# Mutational analysis of an antibody Fv against a DUF551 domain-containing protein

The target is a DUF551 domain-containing protein from Enterobacterales, and the sequence used may represent a single domain. The binding site combines short stretches of strand with their adjoining loops. All structures and binding effects described here come from computation, and none has been measured.

Target sequence: MANDNNGWIRCDEQLPLANRRVLVTTIYGHVVEAIRLKGNSFNRYGKEVAATHWQDLPEPAKKGIGNGK

Starting Fv: VH: QVQLQESGPGLVKPSETLSLTCAVSGYSISSLSVWGWIRQPPGKGLEWIGSILSSGNTYYNPSLKSRVTISVDTSKNQFSLKLSSVTAADTAVYYCAGLRFGKIYFDNWGQGTLVTVSS VL: QSVLTQPPSVSAAPGQKVTISCSGSSSDIEILKISWYQQLPGTAPKKLIYDNNKRASGIPDRFSGSKSGTSATLGITGLQTGDEADYYCGTAEFTGVFVFGGGTKLEIK

This is the structural model for those sequences.
């Protein structure tokens, strides 16, 4: 469940489904994309990421949004 | 203002465990911040030992990982370092430091405490 | 883990400019953020530069930072004798490891 922290969810409260690509915040405050693996780990390019928070990737930009589409 | 202060024995015998505590004042350690230990052998550079979140999650320098334990006591607003099986190579000034949530650098440092490993 | 390599020492006269390099061993350094720390003789390190090029509060603008590729640079202009110190670069990796460079001693002639 997201809180008022700009949609960030604490990893110790809730994890995304396994094999889901998400944005993570690391313990030092980096924001990067990672894949949640089975267990409680997040992986980026073959290395475990020290994630403290996650959120879903935004949906792609909508085709034709705005006057100019 | 955040202040950090190291404490513990200044002299440790070889093969024993070095044990230090960092007291944090002016800021709650249970906030989403990172608390770290860094050491500096006399006349040498800085070496990061490890970091801990208030949740208890720890990350350690791979070269020291087998000998290091960092822990947090939120009720006392303190975090601690234990380094086992010390040798003369572990003689250094030990600093505790804080990295506030969202920062990617250690912005608050203790004064440091010299720990000498000697028979 | 990354290795950050710095020259052991640099020197210059008061009023001059120096640069201190910090070369990263990993391509991750291209997207990681570099910080710089000043350690005056006999004191604890203190923050100087964060996010590659942003000065910490209270740091005069004669201190500057930059990063290009896997290499970062600390620049100091208008050198003063009080700038004589050791300077360290540092970076936090996504894995939770933090790395310091080997340090550079700045000598003011």
């Amino acid at each position: 469940m997201a809180n008022d922290n700009n949609g960030w969810i604490r990893c110790d409260e809730q994890l995304p489904l396994a094999n889901r690509r998400v944005l993570v915040t690391t313990i030092y405050g980096h924001v990067v994309e990672a894949i949640r693996l089975k267990g409680n780990s997040f992986n980026r390019y073959g290395k475990e990421v020290a994630a403290t928070h996650w959120q879903d990737l935004p949906e792609p930009a909508k085709k034709g949004i705005g006057n100019g589409k | 203002q955040v202040q950090l202060q190291e404490s513990g024995p200044g002299l440790v015998k070889p093969s024993e465990t070095l044990s230090l505590t960092c007291a944090v004042s002016g800021y709650s350690i249970s906030s989403l911040s990172v608390w770290g230990w860094i050491r500096q052998p006399p006349g040498k550079g800085l070496e990061w030992i490890g970091s801990i979140l208030s949740s208890g999650n720890t990350y350690y320098n791979p070269s020291l990982k087998s000998r290091v334990t960092i822990s947090v006591d939120t009720s006392k607003n303190q975090f601690s370092l234990k380094l086992s099986s010390v040798t003369a190579a572990d003689t250094a000034v030990y600093y505790c430091a804080g990295l506030r949530f969202g920062k990617i650098y250690f912005d608050n440092w203790g004064q440091g405490t010299l720990v000498t490993v000697s028979s | 883990q990354s290795v950050l390599t710095q020259p052991p020492s640099v020197s210059a006269a008061p009023g001059q400019k120096v640069t201190i390099s910090c070369s990263g061993s990993s391509s991750d350094i291209e997207i990681l953020k570099i910080s710089w720390y000043q350690q005056l003789p006999g004191t604890a390190p203190k923050k100087l530069i964060y996010d590659n090029n942003k000065r910490a509060s209270g740091i005069p603008d004669r201190f500057s930072g930059s990063k290009s590729g896997t290499s970062a640079t600390l620049g100091i202009t208008g050198l003063q004798t009080g700038d004589e110190a050791d300077y360290y670069c540092g970076t936090a990796e996504f894995t939770g490891v933090f790395v310091f460079g080997g340090g550079t001693k700045l000598e003011i002639k």

Numbering is sequential along each chain, and binder residues are marked VH or VL. On the target, T25, T26, G29, H30, V32 and R44 lie in strands, while I27, Y28 and K47 to A50 lie in loops. Each round is compared with the parent sequence, meaning the best design up to that point.

## Round 1: VL F94P

With VL F94P in CDR-L3, predicted binding is essentially unchanged. The phenylalanine rests against target H30, V32 and R44. Proline retains only V32 of these, but preserves the main-chain hydrogen bond with target A50. A new salt bridge between VL D28 and target R44 may offset the lost packing. The parent sequence is kept.

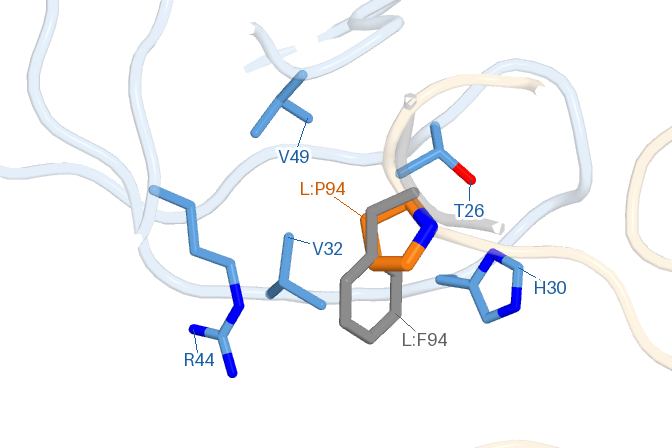
VL F94P beside target H30, V32 and R44, with the old side chain in gray, the new one in orange and target residues in blue. These views use one predicted model apiece and draw its polar contacts as dashes; the description keeps to bonds found in a majority of the models.

## Round 2: VL F98Y

VL F98Y is predicted to be tolerated, with no clear gain. Either ring at this CDR-L3 position only grazes target Y28, so the added hydroxyl apparently finds little to do. The mutation is not retained.

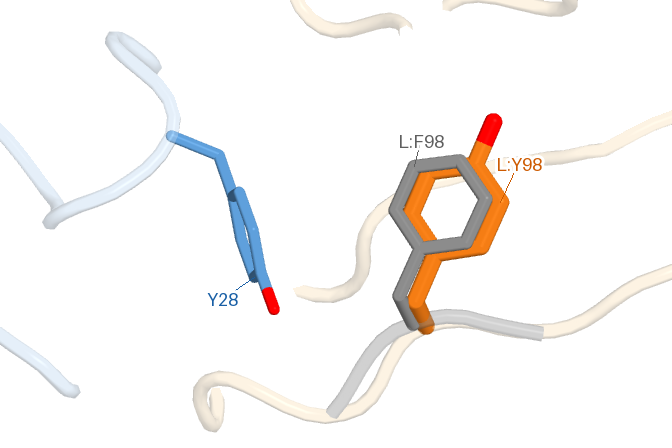
VL F98Y near target Y28.

## Round 3: VH L99A

VH L99A is predicted to weaken binding. Leucine at this CDR-H3 position lies against target Y28, whereas alanine makes no lasting contact with the target. Shortening the side chain probably removes useful nonpolar cover from the tyrosine ring. Leucine stays.

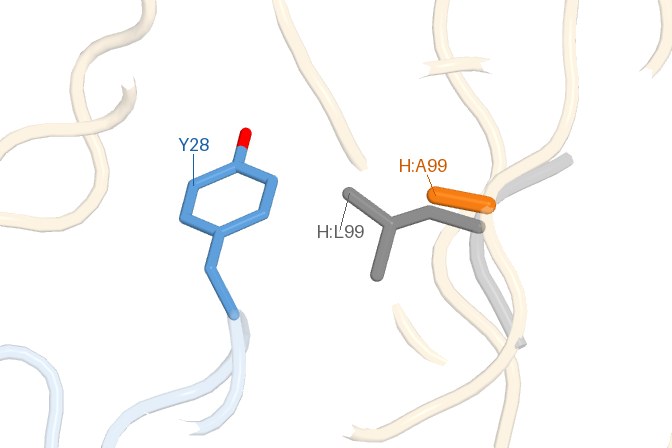
VH L99A and target Y28.

## Round 4: VH I104V + VL G96E

VH I104V + VL G96E is a much poorer predicted binder. In the parent sequence, VH I104 in CDR-H3 contacts target Y28 and H30, and the backbone of VL G96 in CDR-L3 hydrogen-bonds to Y28. The variant cannot be placed reliably on the target. Valine may leave a gap, or glutamate may bring bulk and charge too close to the tyrosine, but the effects cannot be separated. Both mutations are discarded.

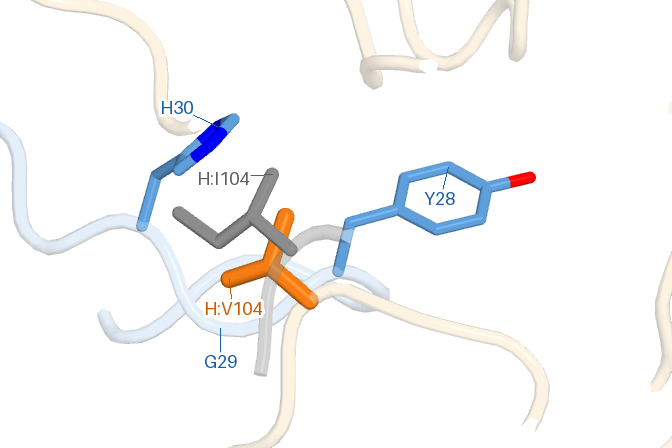
VH I104V with target Y28, G29 and H30.

## Round 5: VL F94N + VL T95F

For VL F94N + VL T95F, predicted binding is sharply reduced. These CDR-L3 neighbors originally meet target H30, V32, R44 and A50 (VL F94) and K47 (VL T95), and the variant has no dependable binding mode. Round 1 shows that the ring at VL 94 can be replaced, so its loss alone is an unlikely explanation. The polar asparagine, the bulky new phenylalanine or both could be responsible. Neither is kept.

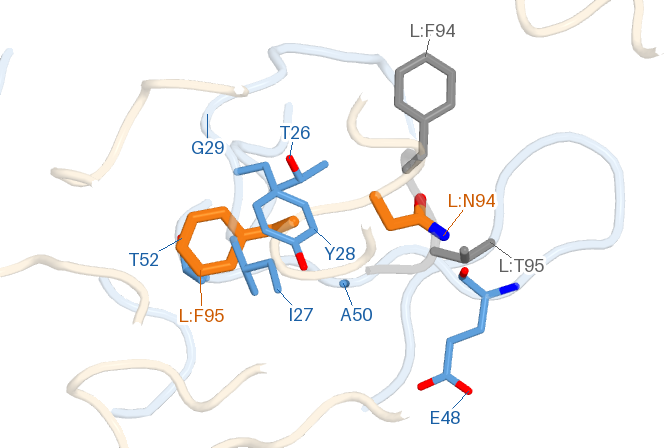
VL F94N + VL T95F laid onto the parent's pose, with target residues including I27, Y28, E48 and A50.

## Round 6: VH L99K

VH L99K underperforms in silico. Lysine still lies against target Y28, as leucine does, so contact alone is not enough. Its flexible chain probably fits the ring less well, and its charge may be costly to bury. Together with round 3, this suggests a preference for a sizeable nonpolar residue, and leucine is retained.

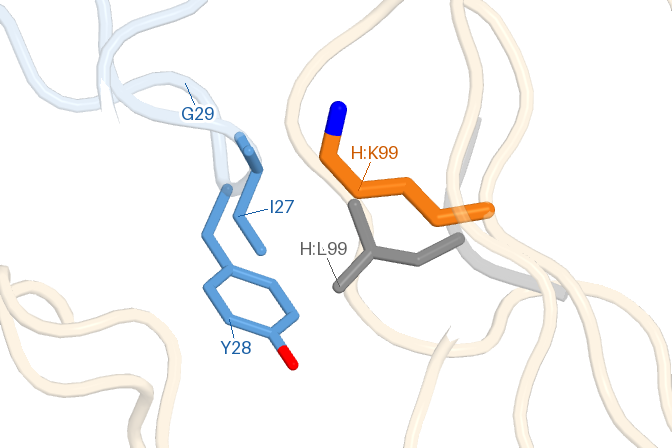
VH L99K beside target I27, Y28 and G29.

## Round 7: VH S55Q

VH S55Q leaves predicted binding about where it was. Serine at this CDR-H2 position has no consistent target contact, and the longer glutamine just reaches target R10. Such a peripheral contact seems to add little, and the parent sequence stands.

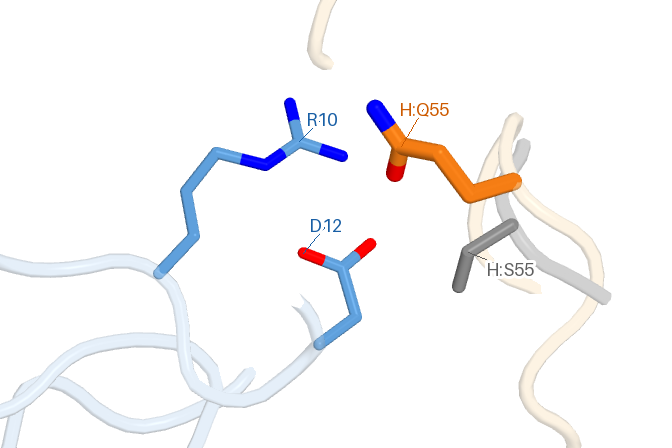
VH S55Q near target R10 and D12.

## Round 8: VL A92Y

VL A92Y is predicted to be damaging. This CDR-L3 alanine sits against target Y28 while its backbone hydrogen-bonds to target H30. With tyrosine, the modelled placement of the Fv becomes uncertain, plausibly because a large ring cannot fit where the main chain approaches so closely. The mutation is rejected.

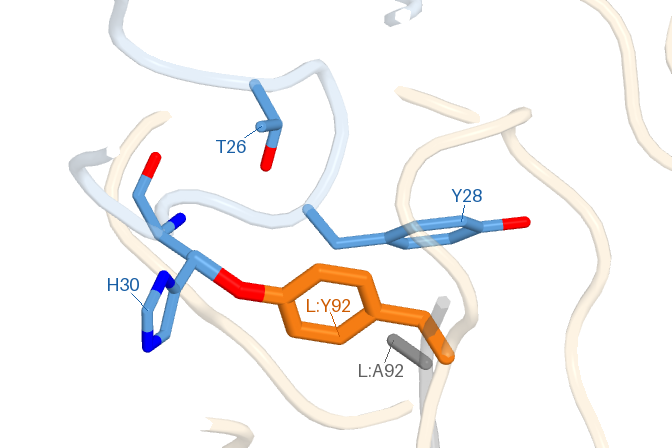
VL A92Y among target T26, Y28 and H30.

## Round 9: VL A92V

VL A92V is predicted to weaken binding severely. Again no reliable complex emerges to replace alanine's contacts with target Y28 and H30. Both substitutions suggest tight space, yet the smaller valine does more harm than tyrosine, so volume is not the whole explanation. Branching next to the backbone may be especially awkward here. Alanine remains.

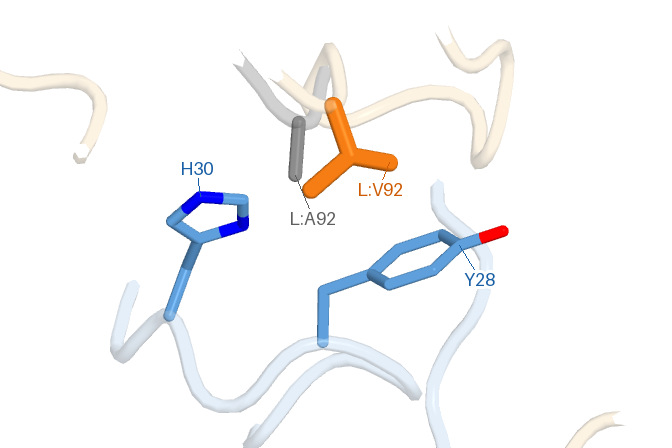
VL A92V with target Y28 and H30.

## Round 10: VH Y59P + VL E93S

VH Y59P + VL E93S is a poorer predicted binder. VH Y59 in CDR-H2 spans target I27 and A50, whereas proline reaches only I27 and may also strain the local backbone. At VL 93 in CDR-L3, glutamate and serine both skim target Y28 and H30. The contacts point toward the VH mutation, although it is not tested alone. The pair is dropped.

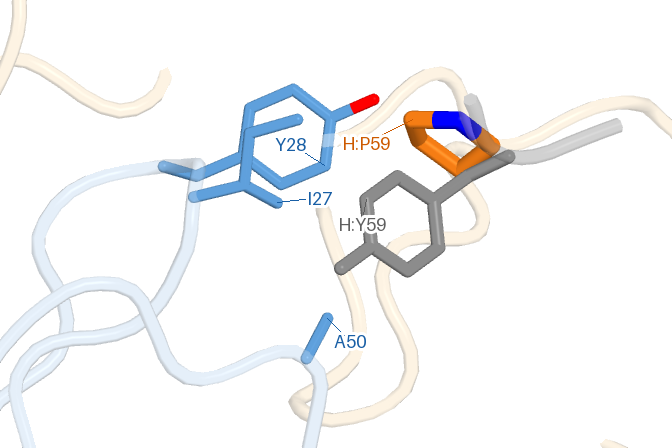
VH Y59P beside target I27, Y28 and A50.

## Round 11: VH L32Y + VL T95S

VH L32Y + VL T95S outperforms the parent sequence in silico. In CDR-H1, tyrosine gives up the leucine's faint contact with target R10 and gains no stable replacement. In CDR-L3, serine trades the threonine's packing against target K47 for light contact with E48, V49 and A50.

The clearer changes occur in CDR-H3, where VH F101 now lies against target Y28 and G29, and VH G102 forms a main-chain hydrogen bond with the backbone of Y28. The benefit may therefore come indirectly, through better seating of this loop. Neither mutation can be credited individually, and both enter the parent sequence.

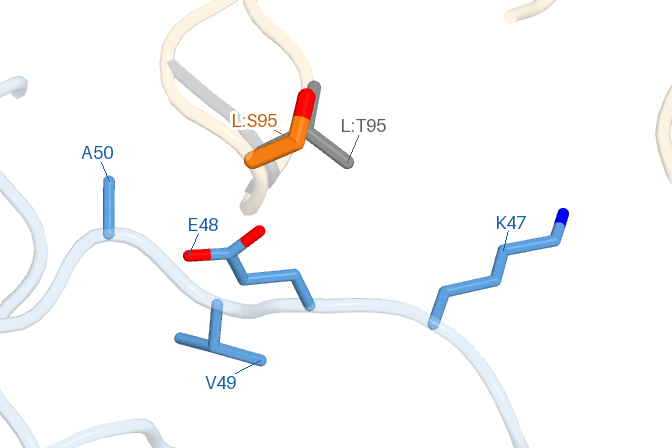
VL T95S beside target K47, E48, V49 and A50.

## Round 12: VL L32F

With VL L32F in CDR-L1, predicted binding is reduced. Both residues make only marginal contact with target H30. Elsewhere, VH Y32 gains packing and a hydrogen bond with target R10, but the VH F101 and VH G102 contacts acquired in round 11 disappear. The larger ring may shift the Fv, exchanging central interactions for less valuable peripheral ones. Leucine is kept.

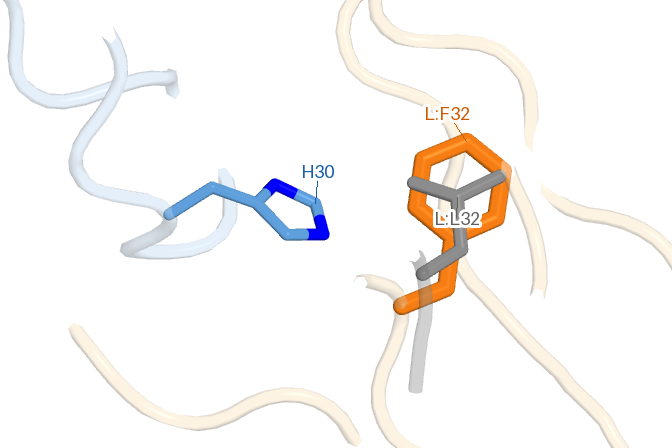
VL L32F near target H30.

## Round 13: VH I104M

VH I104M is predicted to strengthen binding. Methionine maintains the isoleucine's contacts with target Y28 and H30 and adds G29, although VH F101 no longer rests against Y28. A longer, unbranched side chain can plausibly follow the surface left open by the target glycine. The mutation is carried forward.

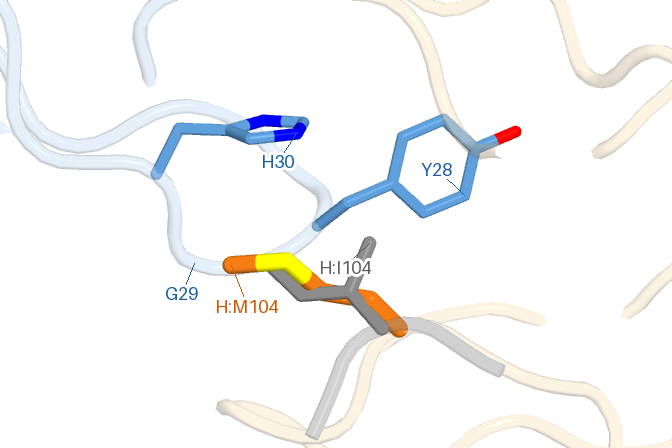
VH I104M against target Y28, G29 and H30.

## Round 14: VL V97D

VL V97D is a better predicted binder. Valine and aspartate at this CDR-L3 position each make only glancing contact with target Y28, and the hydrogen bond from VH S51 to Y28 is lost. The contacts do not account for the improvement. Aspartate joins the parent sequence.

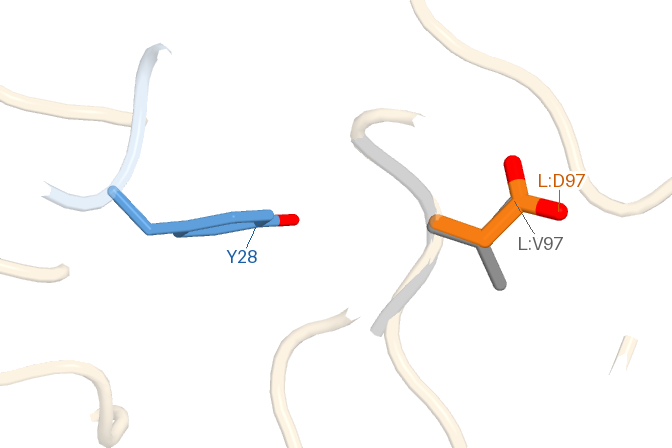
VL V97D near target Y28.

## Round 15: VH L53F + VH G102M

VH L53F + VH G102M is predicted to be roughly neutral. In CDR-H2, phenylalanine keeps the leucine's contact with target I27 and adds T52. In CDR-H3, methionine lies against target T25 and G29, but the glycine's main-chain hydrogen bond with Y28 is gone. VH Y32 gains a hydrogen bond to the backbone of target T26, while VH F101 loses its packing against T25. Gains and losses appear to cancel, and the pair is not adopted.

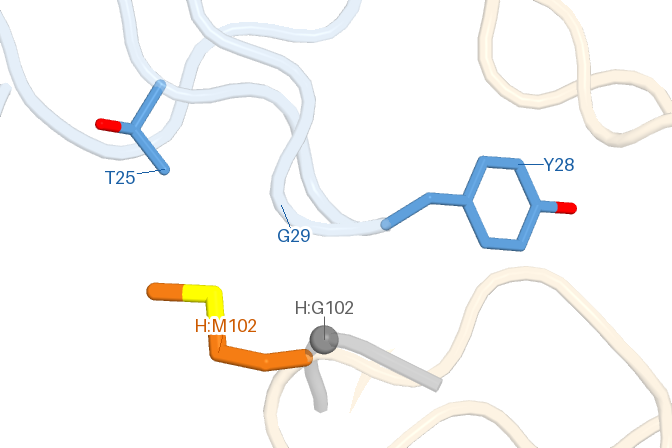
VH G102M with target T25, Y28 and G29.

## Round 16: VH S51R

VH S51R is predicted to be highly damaging. By this stage the CDR-H2 serine is only in slight contact with target Y28. Arginine lies against target I27 instead, and VH Y59 loses both I27 and A50, while VH Y32 picks up target H53. The long, charged side chain probably crowds VH Y59 away from a largely nonpolar patch. Serine is retained.

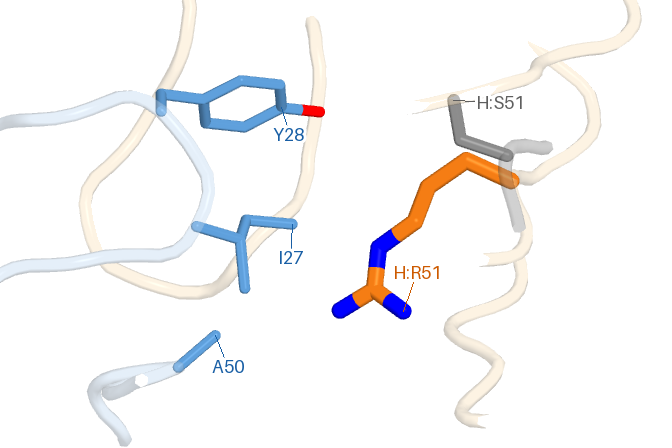
VH S51R among target I27, Y28 and A50.

## Round 17: VH M104W

VH M104W underperforms by a wide margin in silico. Tryptophan hydrogen-bonds to the backbone of target Y28 and still contacts H30, but lacks methionine's packing against Y28 and G29. The rigid indole seems unable to follow this surface, and its hydrogen bond does not compensate. Methionine stays.

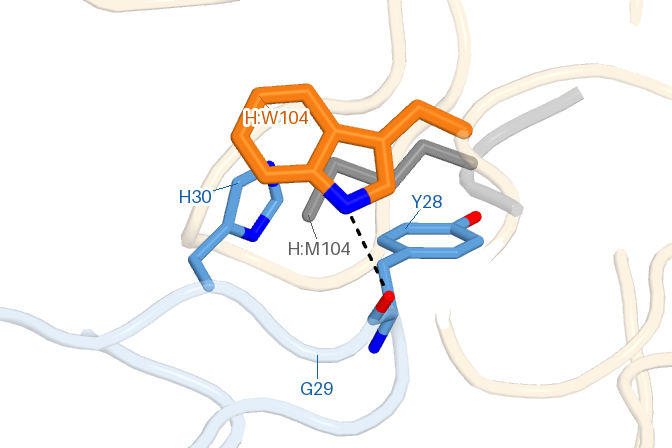
VH M104W against target Y28, G29 and H30.

## Final design and preferences of the target

The best design is the round 14 sequence, carrying VH L32Y + VH I104M + VL T95S + VL V97D. It is a much better predicted binder than the starting Fv, and its interface is modelled with confidence.

Final Fv: VH: QVQLQESGPGLVKPSETLSLTCAVSGYSISSYSVWGWIRQPPGKGLEWIGSILSSGNTYYNPSLKSRVTISVDTSKNQFSLKLSSVTAADTAVYYCAGLRFGKMYFDNWGQGTLVTVSS VL: QSVLTQPPSVSAAPGQKVTISCSGSSSDIEILKISWYQQLPGTAPKKLIYDNNKRASGIPDRFSGSKSGTSATLGITGLQTGDEADYYCGTAEFSGDFVFGGGTKLEIK

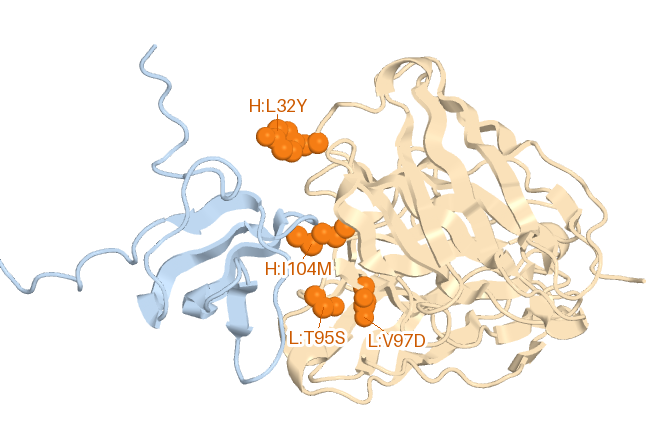
The final complex, with the target in pale blue, the binder in pale orange and side chains that differ from the start as orange spheres.

The predictions favor a close, mostly nonpolar enclosure of the target's I27 to H30 segment, centered on Y28. Side chains from VH V34, VH L99, VH M104 and VL A92 surround this tyrosine. Leucine is preferred to alanine or lysine at VH 99, and flexible methionine to isoleucine or tryptophan at VH 104. Target I27 is covered by VH V34, L53, Y59 and F101, with Y59 extending to target A50 and F101 to T25 and G29.

Binder main-chain hydrogen bonds complete the fit: VH G102 and VL G96 to target Y28, VL A92 to H30, and VL F94 to A50. Alanine is favored at VL 92, and glycine is the cautious choice at VL 96, although it is only mutated as part of a pair. VL F94 also covers target H30, V32, R44 and V49, but proline is tolerated there. Toward the edge, VL L32 meets target H30 and VL D28 forms a salt bridge with target K47. The models also favor VH Y32 with VL S95, and VL D97, though their direct contacts do not explain why.

The predictions argue against added bulk at VL 92 and VL 32, arginine at VH 51, and shortening or charging VH 99. Reaching for target R10 brings no evident benefit, and new hydrogen bonds are poor compensation when packing around target Y28 and G29 is lost.